# Substitutions in a nanobody against a HicA family toxin

The target is a type II toxin-antitoxin system HicA family toxin from Chloroflexota.

Target sequence: MSRLPLCSSAEIVRALQRAGFRKAHSSGSHQTMEKQIGGRTITTVVPLGKREVPRGTLRGILRLAEMSQVEFRKHLRS

Starting nanobody, numbered sequentially rather than by an antibody scheme: QVQLQESGGGLVQAGGSLRLSCAASGSSSRIEMMGWYRQAPGKQREFVAISFLDVQLAAGSVKGRFTISRDNAKNTVYLQMNSLEPEDTAVYYCNVHVGDRQYWGQGTQVTVSA

The predicted pose of the binder on its target:
Amino acid sequence: MSRLPLCSSAEIVRALQRAGFRKAHSSGSHQTMEKQIGGRTITTVVPLGKREVPRGTLRGILRLAEMSQVEFRKHLRS
Amino acid sequence: QVQLQESGGGLVQAGGSLRLSCAASGSSSRIEMMGWYRQAPGKQREFVAISFLDVQLAAGSVKGRFTISRDNAKNTVYLQMNSLEPEDTAVYYCNVHVGDRQYWGQGTQVTVSA
């Protein structure tokens, strides 16, 4: 049982992009990310400008992205 | 222990409006994520709207018709549902995240008649 890694905002956005998400709306402090699956759009939000995003926040990001921790770690390693 | 109290569901005619409320109690820390999911008979639970990091996000199917808002002082999230359609008929569930834990309400029935 491993904890989610401590990731920067940039690392999370990049991992989501590798998982097929694209940047959508941005509010300066947050970036909305979207992915099309089977005719529906999955949407999540990433806080910008963080050197270290809290694990609880990352967990929320991944839940909205419908992404497992295993899948996320895979996209982080590139 | 976080307790969730949902209210505001019911029967409404197509084109009508309802406002759902979900009050969270028992949390000593700020609740980062509060939102709504729904489940129609024979279907999987689906995302409706969320308030996360002070950003409000809604599913494409309800965007422009449903508005999520939040009162952080009362730890309460609201879902204003306008222009309701029969396809919006479902059990609506409140969902909150505190740290590594998540909590679900018991659900409230929304029925939209033609």
């Amino acid at each position: 049982m491993s904890r989610l890694p401590l990731c920067s905002s940039a690392e999370i956005v990049r991992a989501l992009q590798r998982a097929g998400f694209r940047k959508a709306h941005s509010s300066g402090s947050h970036q909305t990310m979207e992915k099309q699956i089977g005719g529906r759009t999955i949407t999540t939000v990433v806080p910008l400008g963080k050197r270290e995003v809290p694990r609880g926040t990352l967990r929320g990001i991944l839940r909205l992205a419908e992404m497992s921790q295993v899948e996320f770690r895979k996209h982080l390693r590139s | 222990q976080v307790q969730l109290q949902e209210s505001g569901g019911g029967l409404v005619q197509a084109g009508g409006s309802l406002r759902l409320s979900c009050a969270a109690s028992g949390s000593s820390s700020r609740i980062e994520m509060m939102g709504w999911y729904r489940q129609a008979p024979g279907k999987q639970r689906e995302f409706v709207a969320i308030s996360f990091l002070d950003v409000q996000l809604a599913a494409g199917s309800v965007k422009g018709r449903f508005t999520i808002s939040r009162d952080n002082a009362k730890n309460t999230v609201y879902l204003q549902m306008n222009s309701l359609e029969p396809e919006d008929t479902a059990v609506y569930y409140c969902n909150v995240h505190v740290g590594d834990r998540q909590y679900w309400g018991q659900g409230t029935q929304v029925t939209v008649s033609a």

All structures and outcomes here are computed predictions, and none has been tested experimentally.

## Mutant 1: L57I, D100N, Q102D

In this variant, the predicted interaction with the target is strengthened. In the binder's CDR2, I57 keeps the contact with target T43 and adds T44. In CDR3, N100 trades a salt bridge to target R59 for a hydrogen bond, while D102 turns a hydrogen bond to target R63 into a salt bridge. Framework W104 loses contact with that arginine. The negative charge may be better placed beside R63, but no single substitution can be credited. All three are carried forward.

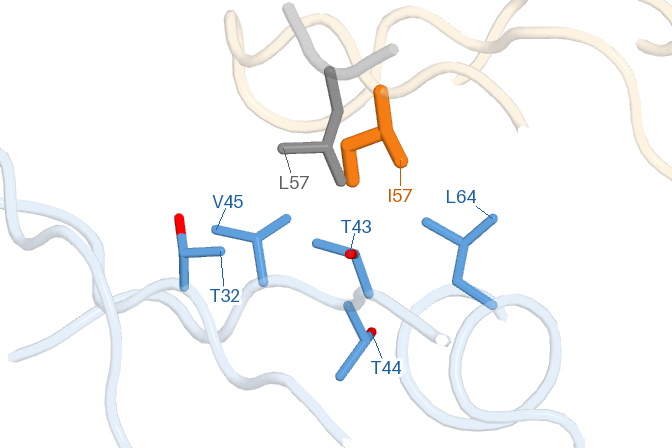
L57I near target T43, T44 and V45, with the old side chain gray, the new one orange and target residues blue. Only one of the repeated predictions is pictured each time, with dashes for its possible hydrogen bonds; the description keeps to bonds found in a majority of the models.

## Mutant 2: F52H

Versus the best design so far, F52H is predicted to bind far worse. F52, in CDR2, lies against a nonpolar target patch formed by strand residue V45 and helix residues G60, I61 and L64. The mutant cannot be placed reliably on the target. The smaller, more polar histidine probably suits this patch poorly, and F52 stays.

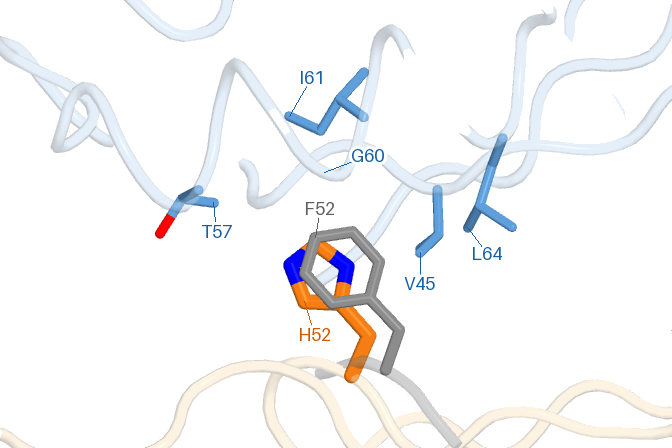
F52H with target V45, G60, I61 and L64.

## Mutant 3: L53F, D102S

If L53F and D102S are made, binding is expected to be much poorer. Binder L53, in CDR2, rests against target H30, P47 and T57 and forms a backbone hydrogen bond to H30. No dependable complex emerges for the mutant. Phenylalanine may crowd that site, and serine cannot form the salt bridge to target R63, but the effects cannot be separated. Neither is kept.

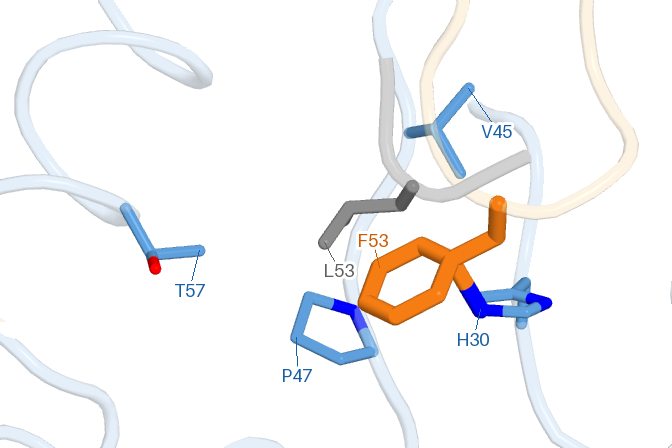
L53F with target H30, V45, P47 and T57.

## Mutant 4: D102N

The D102N mutant is predicted to bind less avidly than the best design so far. The salt bridge to target R63 becomes a hydrogen bond, and binder E32 loses its hydrogen bond to target T57. Asparagine is close to aspartate in shape but neutral, which suggests that the charge itself matters. D102 stays.

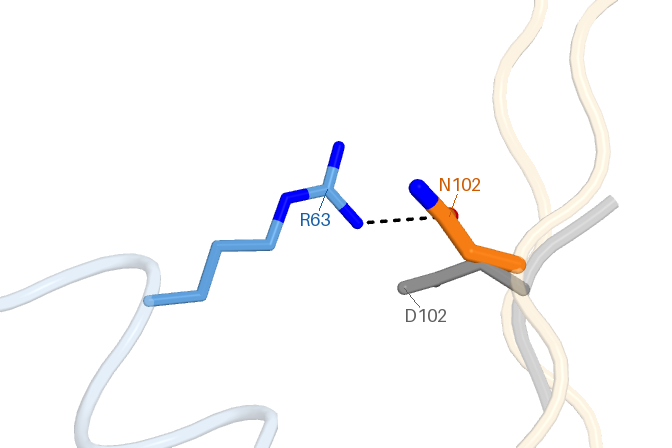
D102N beside target R63.

## Mutant 5: F52L

In the F52L variant, the modelled interaction is greatly weakened. Leucine still reaches target V45 and I61 but no longer G60 or L64, and binder M33 also loses touch with L64. Hydrophobicity alone seems insufficient: the broad phenyl ring apparently spans the strand and helix in a way leucine cannot. F52 is retained.

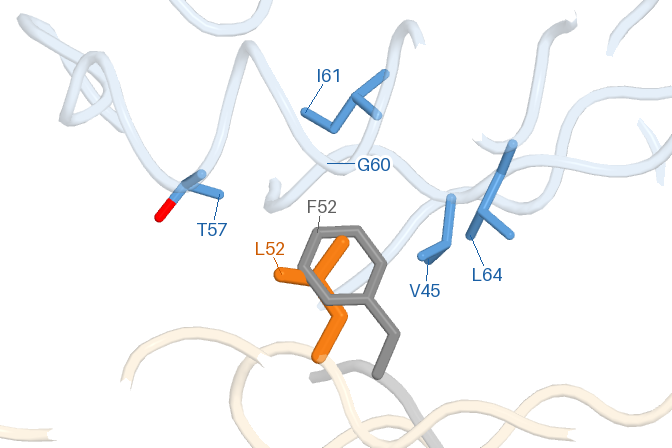
F52L with target V45, G60, I61 and L64.

## Mutant 6: N100W

Versus the best design so far, N100W is predicted to bind about equally well. Asparagine lies against target R59 and hydrogen bonds to it. Tryptophan also lies against R59, forms a backbone hydrogen bond to it and extends to target R55. The added contact brings no clear benefit, so N100 stays.

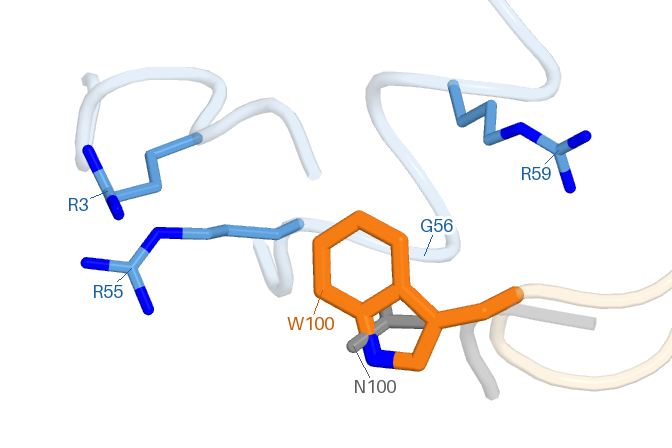
N100W with target R3, R55, G56 and R59.

## Mutant 7: I57M

If I57M is made, binding is expected to be poorer. Methionine keeps the contact with target T43 but loses T44, although binder N100 gains a backbone hydrogen bond to target R59. The rigid, beta-branched isoleucine may fit this target strand better than a flexible chain does. I57 stays.

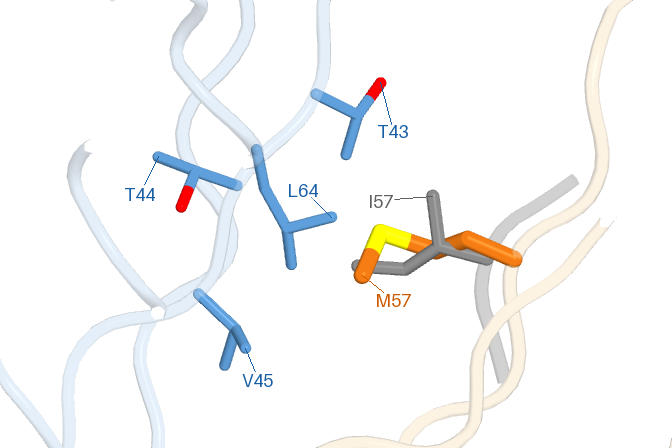
I57M with target T43, T44, V45 and L64.

## Mutant 8: F52R, L53F

This double mutant is predicted to bind far less avidly than the best design so far. Its position on the target is too uncertain to assign contacts. Arginine would bring a charge to the nonpolar patch around target V45 and I61, and phenylalanine would add bulk near target H30. Either could be responsible, and both are dropped.

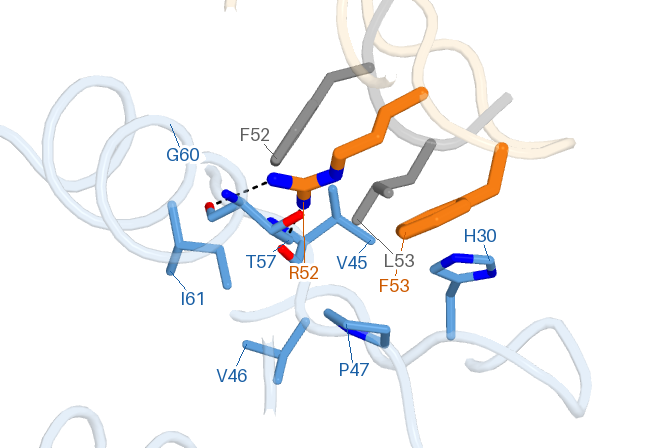
F52R and L53F with target H30, V45, P47, T57, G60 and I61.

## Mutant 9: E32L, D54G, G99L

In this variant, the predicted interaction is roughly preserved. In CDR1, E32L gives up a hydrogen bond to target T57 and only grazes G56 and T57. Binder position 54 makes no lasting contact before or after. In CDR3, G99 brushes target G56, and L99 brushes G56 and R59. These positions seem peripheral, leaving the leucines little to bury. None of the substitutions is carried forward.

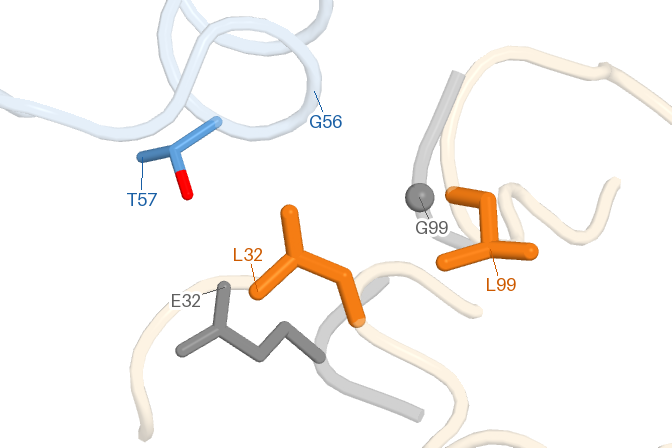
E32L and G99L with target G56 and T57.

## Mutant 10: H97F

Versus the best design so far, H97F is predicted to bind far better. H97, in CDR3, hydrogen bonds to the backbone of target G56 and touches R59. Phenylalanine gives up that bond and lies along the target helix over R59, G60 and R63. Binder M33 also gains contact with R63, and framework Y37 gains a hydrogen bond to it.

Glycine has no side chain, so target G60 probably leaves room for a flat, nonpolar ring between the aliphatic stems of the arginines. H97F is carried forward.

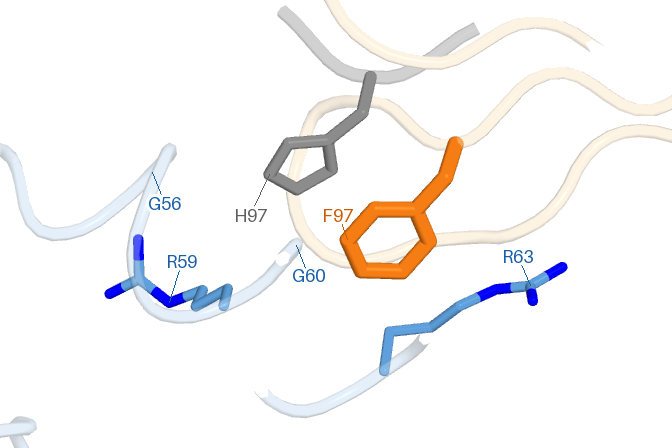
H97F with target G56, R59, G60 and R63.

## Mutant 11: I50Q, F97H, D102N

If these substitutions are made, binding is expected to be much poorer. In CDR2, Q50 still meets target L64, but with a polar side chain. H97 touches and hydrogen bonds to target R63 without covering R59 and G60, and N102 has only a glancing contact with R63 in place of the salt bridge. Histidine at 97 and asparagine at 102 each fare worse in earlier single comparisons, while the share due to I50Q is unknown. None is kept.

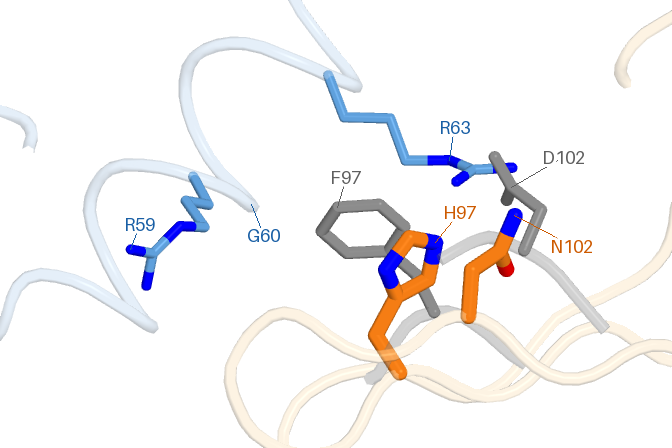
F97H and D102N with target R59, G60 and R63.

## Mutant 12: M33A, A58Y

This double mutant is predicted to bind more avidly than the best design so far. M33, in CDR1, contacts target G60, R63 and L64, whereas alanine scarcely reaches L64. Binder position 58, in CDR2, has no persistent target contact as either residue. Elsewhere, binder E32 gains contact with target G56, and binder L53 with target V45.

A smaller residue at 33 may let the neighbouring loops settle, but the contacts do not clearly explain the gain, and neither substitution is tested alone. Both are carried forward.

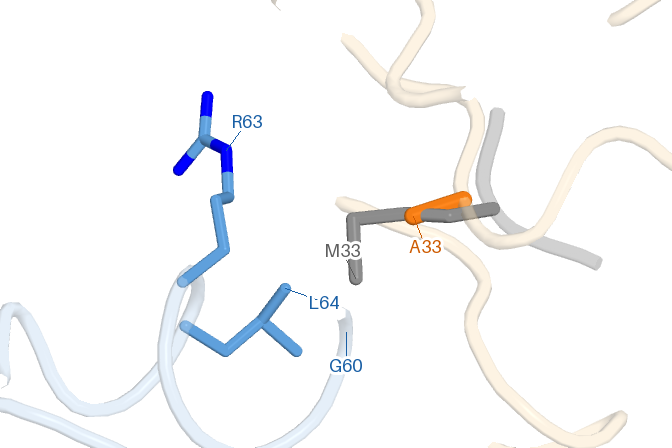
M33A with target G60, R63 and L64.

## Mutant 13: L53P

In the L53P variant, the predicted interaction is greatly weakened. Leucine contacts target H30, V45, P47 and T57, while the proline mutant finds no reliable binding position. Proline lacks an amide hydrogen and restricts the backbone, so it may disrupt both the loop shape and the backbone hydrogen bond to H30. L53 stays.

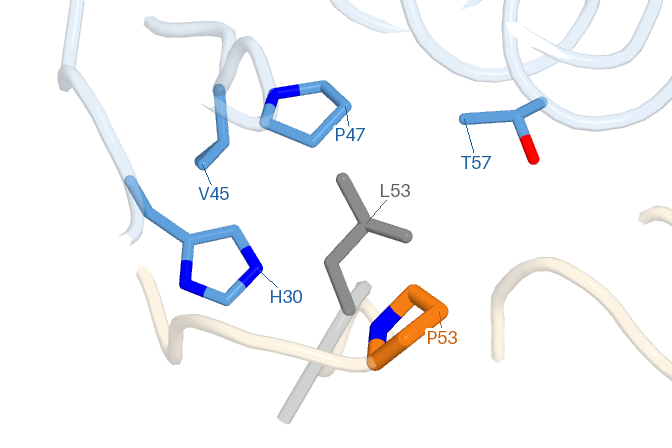
L53P laid onto the earlier design's pose, with target H30, V45, P47 and T57.

## Mutant 14: L53W

Versus the best design so far, L53W is predicted to bind far worse. Tryptophan still touches target H30, P47 and T57, but loses V45 and the backbone hydrogen bond to H30. Binder E32, F52 and N100 lose contact with target G56, G60 and R59, respectively. In exchange, binder E32 and D54 hydrogen bond to target T57 and H30, and framework F47 meets target L64. The bulky indole appears to shift the interface into a poorer fit, and L53 is retained.

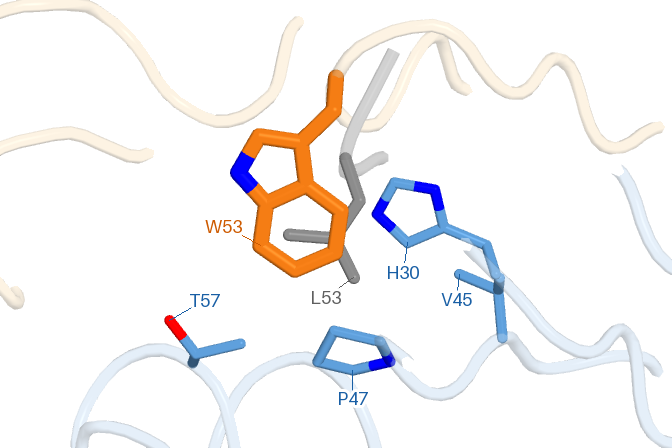
L53W with target H30, V45, P47 and T57.

## Mutant 15: E32L, I57L, V98Y

If these substitutions are made, binding is expected to be poorer. Binder L32 loses the contact with target G56 and only skims T57. Binder L57 keeps target T43 but loses V45, which isoleucine reaches in this background, and binder L53 loses V45 too. Position 98 in CDR3 has no stable contact either way. Thinner coverage of V45 is a plausible cause, though no substitution is isolated. All are dropped.

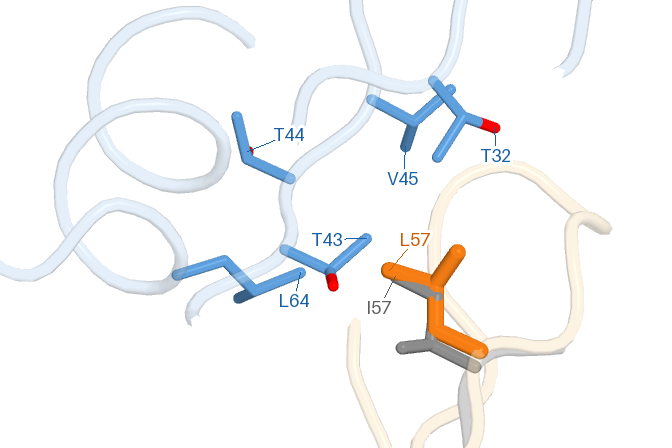
I57L with target T43, T44, V45 and L64.

## Mutant 16: F52Q

The F52Q mutant is predicted to bind far less avidly than the best design so far. Glutamine keeps target V45 but loses G60, I61 and L64. Binder Y37 loses its hydrogen bond to target R63, and binder E32 and L53 part from target G56 and V45, although binder D102 gains packing against R63. A flexible polar chain apparently cannot replace the ring across this nonpolar patch. F52 stays.

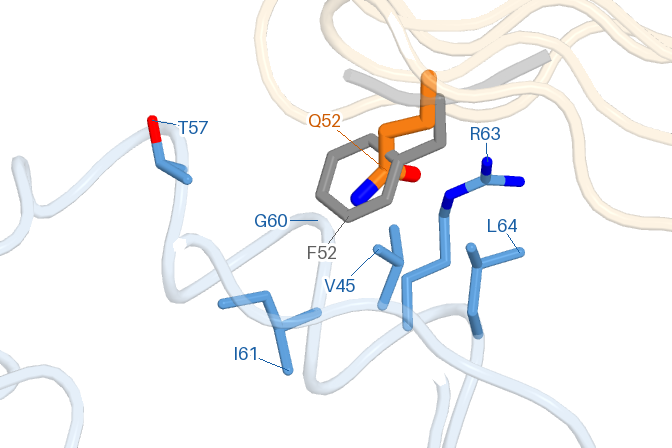
F52Q with target V45, G60, I61, R63 and L64.

## Mutant 17: N100Y

In the N100Y variant, the modelled interaction is greatly weakened. Tyrosine keeps the contact with target R59 and adds target R55 and G56, so the contacts do not explain the loss. Size alone is an unconvincing reason, since the larger tryptophan is tolerated here in an earlier background. N100 stays.

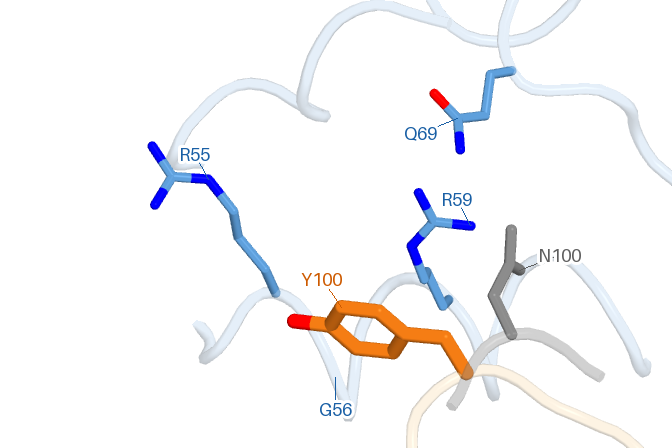
N100Y with target R55, G56, R59 and Q69.

## Final design

The best design overall carries M33A, L57I, A58Y, H97F, D100N and Q102D. It is predicted to bind far better than the starting nanobody, and its interface is modelled with confidence.

Final sequence: QVQLQESGGGLVQAGGSLRLSCAASGSSSRIEAMGWYRQAPGKQREFVAISFLDVQIYAGSVKGRFTISRDNAKNTVYLQMNSLEPEDTAVYYCNVFVGNRDYWGQGTQVTVSA

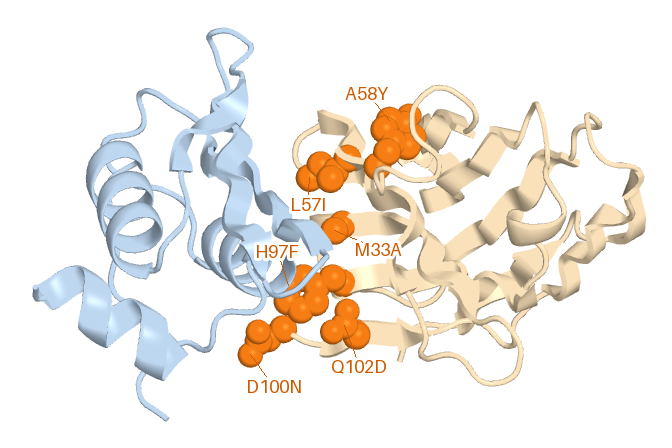
The final complex, with the target pale blue, the binder pale orange and side chains that differ from the start as orange spheres.

## What this target wants from a binder

The predictions favor a closely fitted, nonpolar CDR2. Binder F52 spans target V45, G60, I61 and L64, and histidine, leucine and glutamine each fare far worse there. Binder L53 fits among target H30, V45, P47 and T57 with a backbone hydrogen bond to H30, and neither proline nor tryptophan can replace it. At binder position 57, isoleucine is favored over methionine along the target's T43 to V45 stretch, and less certainly over leucine. Binder I50 and V55 complete this surface.

Along the target helix, the predictions favor phenylalanine at binder position 97, covering target R59, G60 and R63. They also favor a negative charge at binder position 102 to pair with R63, which hydrogen bonds to binder Y37 and N95 as well. Binder A33 and Y58 are supported only as a pair.

The changes to avoid are smaller or polar residues at binder position 52, proline or bulky aromatics at 53, histidine at 97 and loss of the charge at 102. Extra contacts alone are a poor guide: aromatics at binder position 100 touch more of the target, yet predicted binding is comparable with tryptophan and far worse with tyrosine.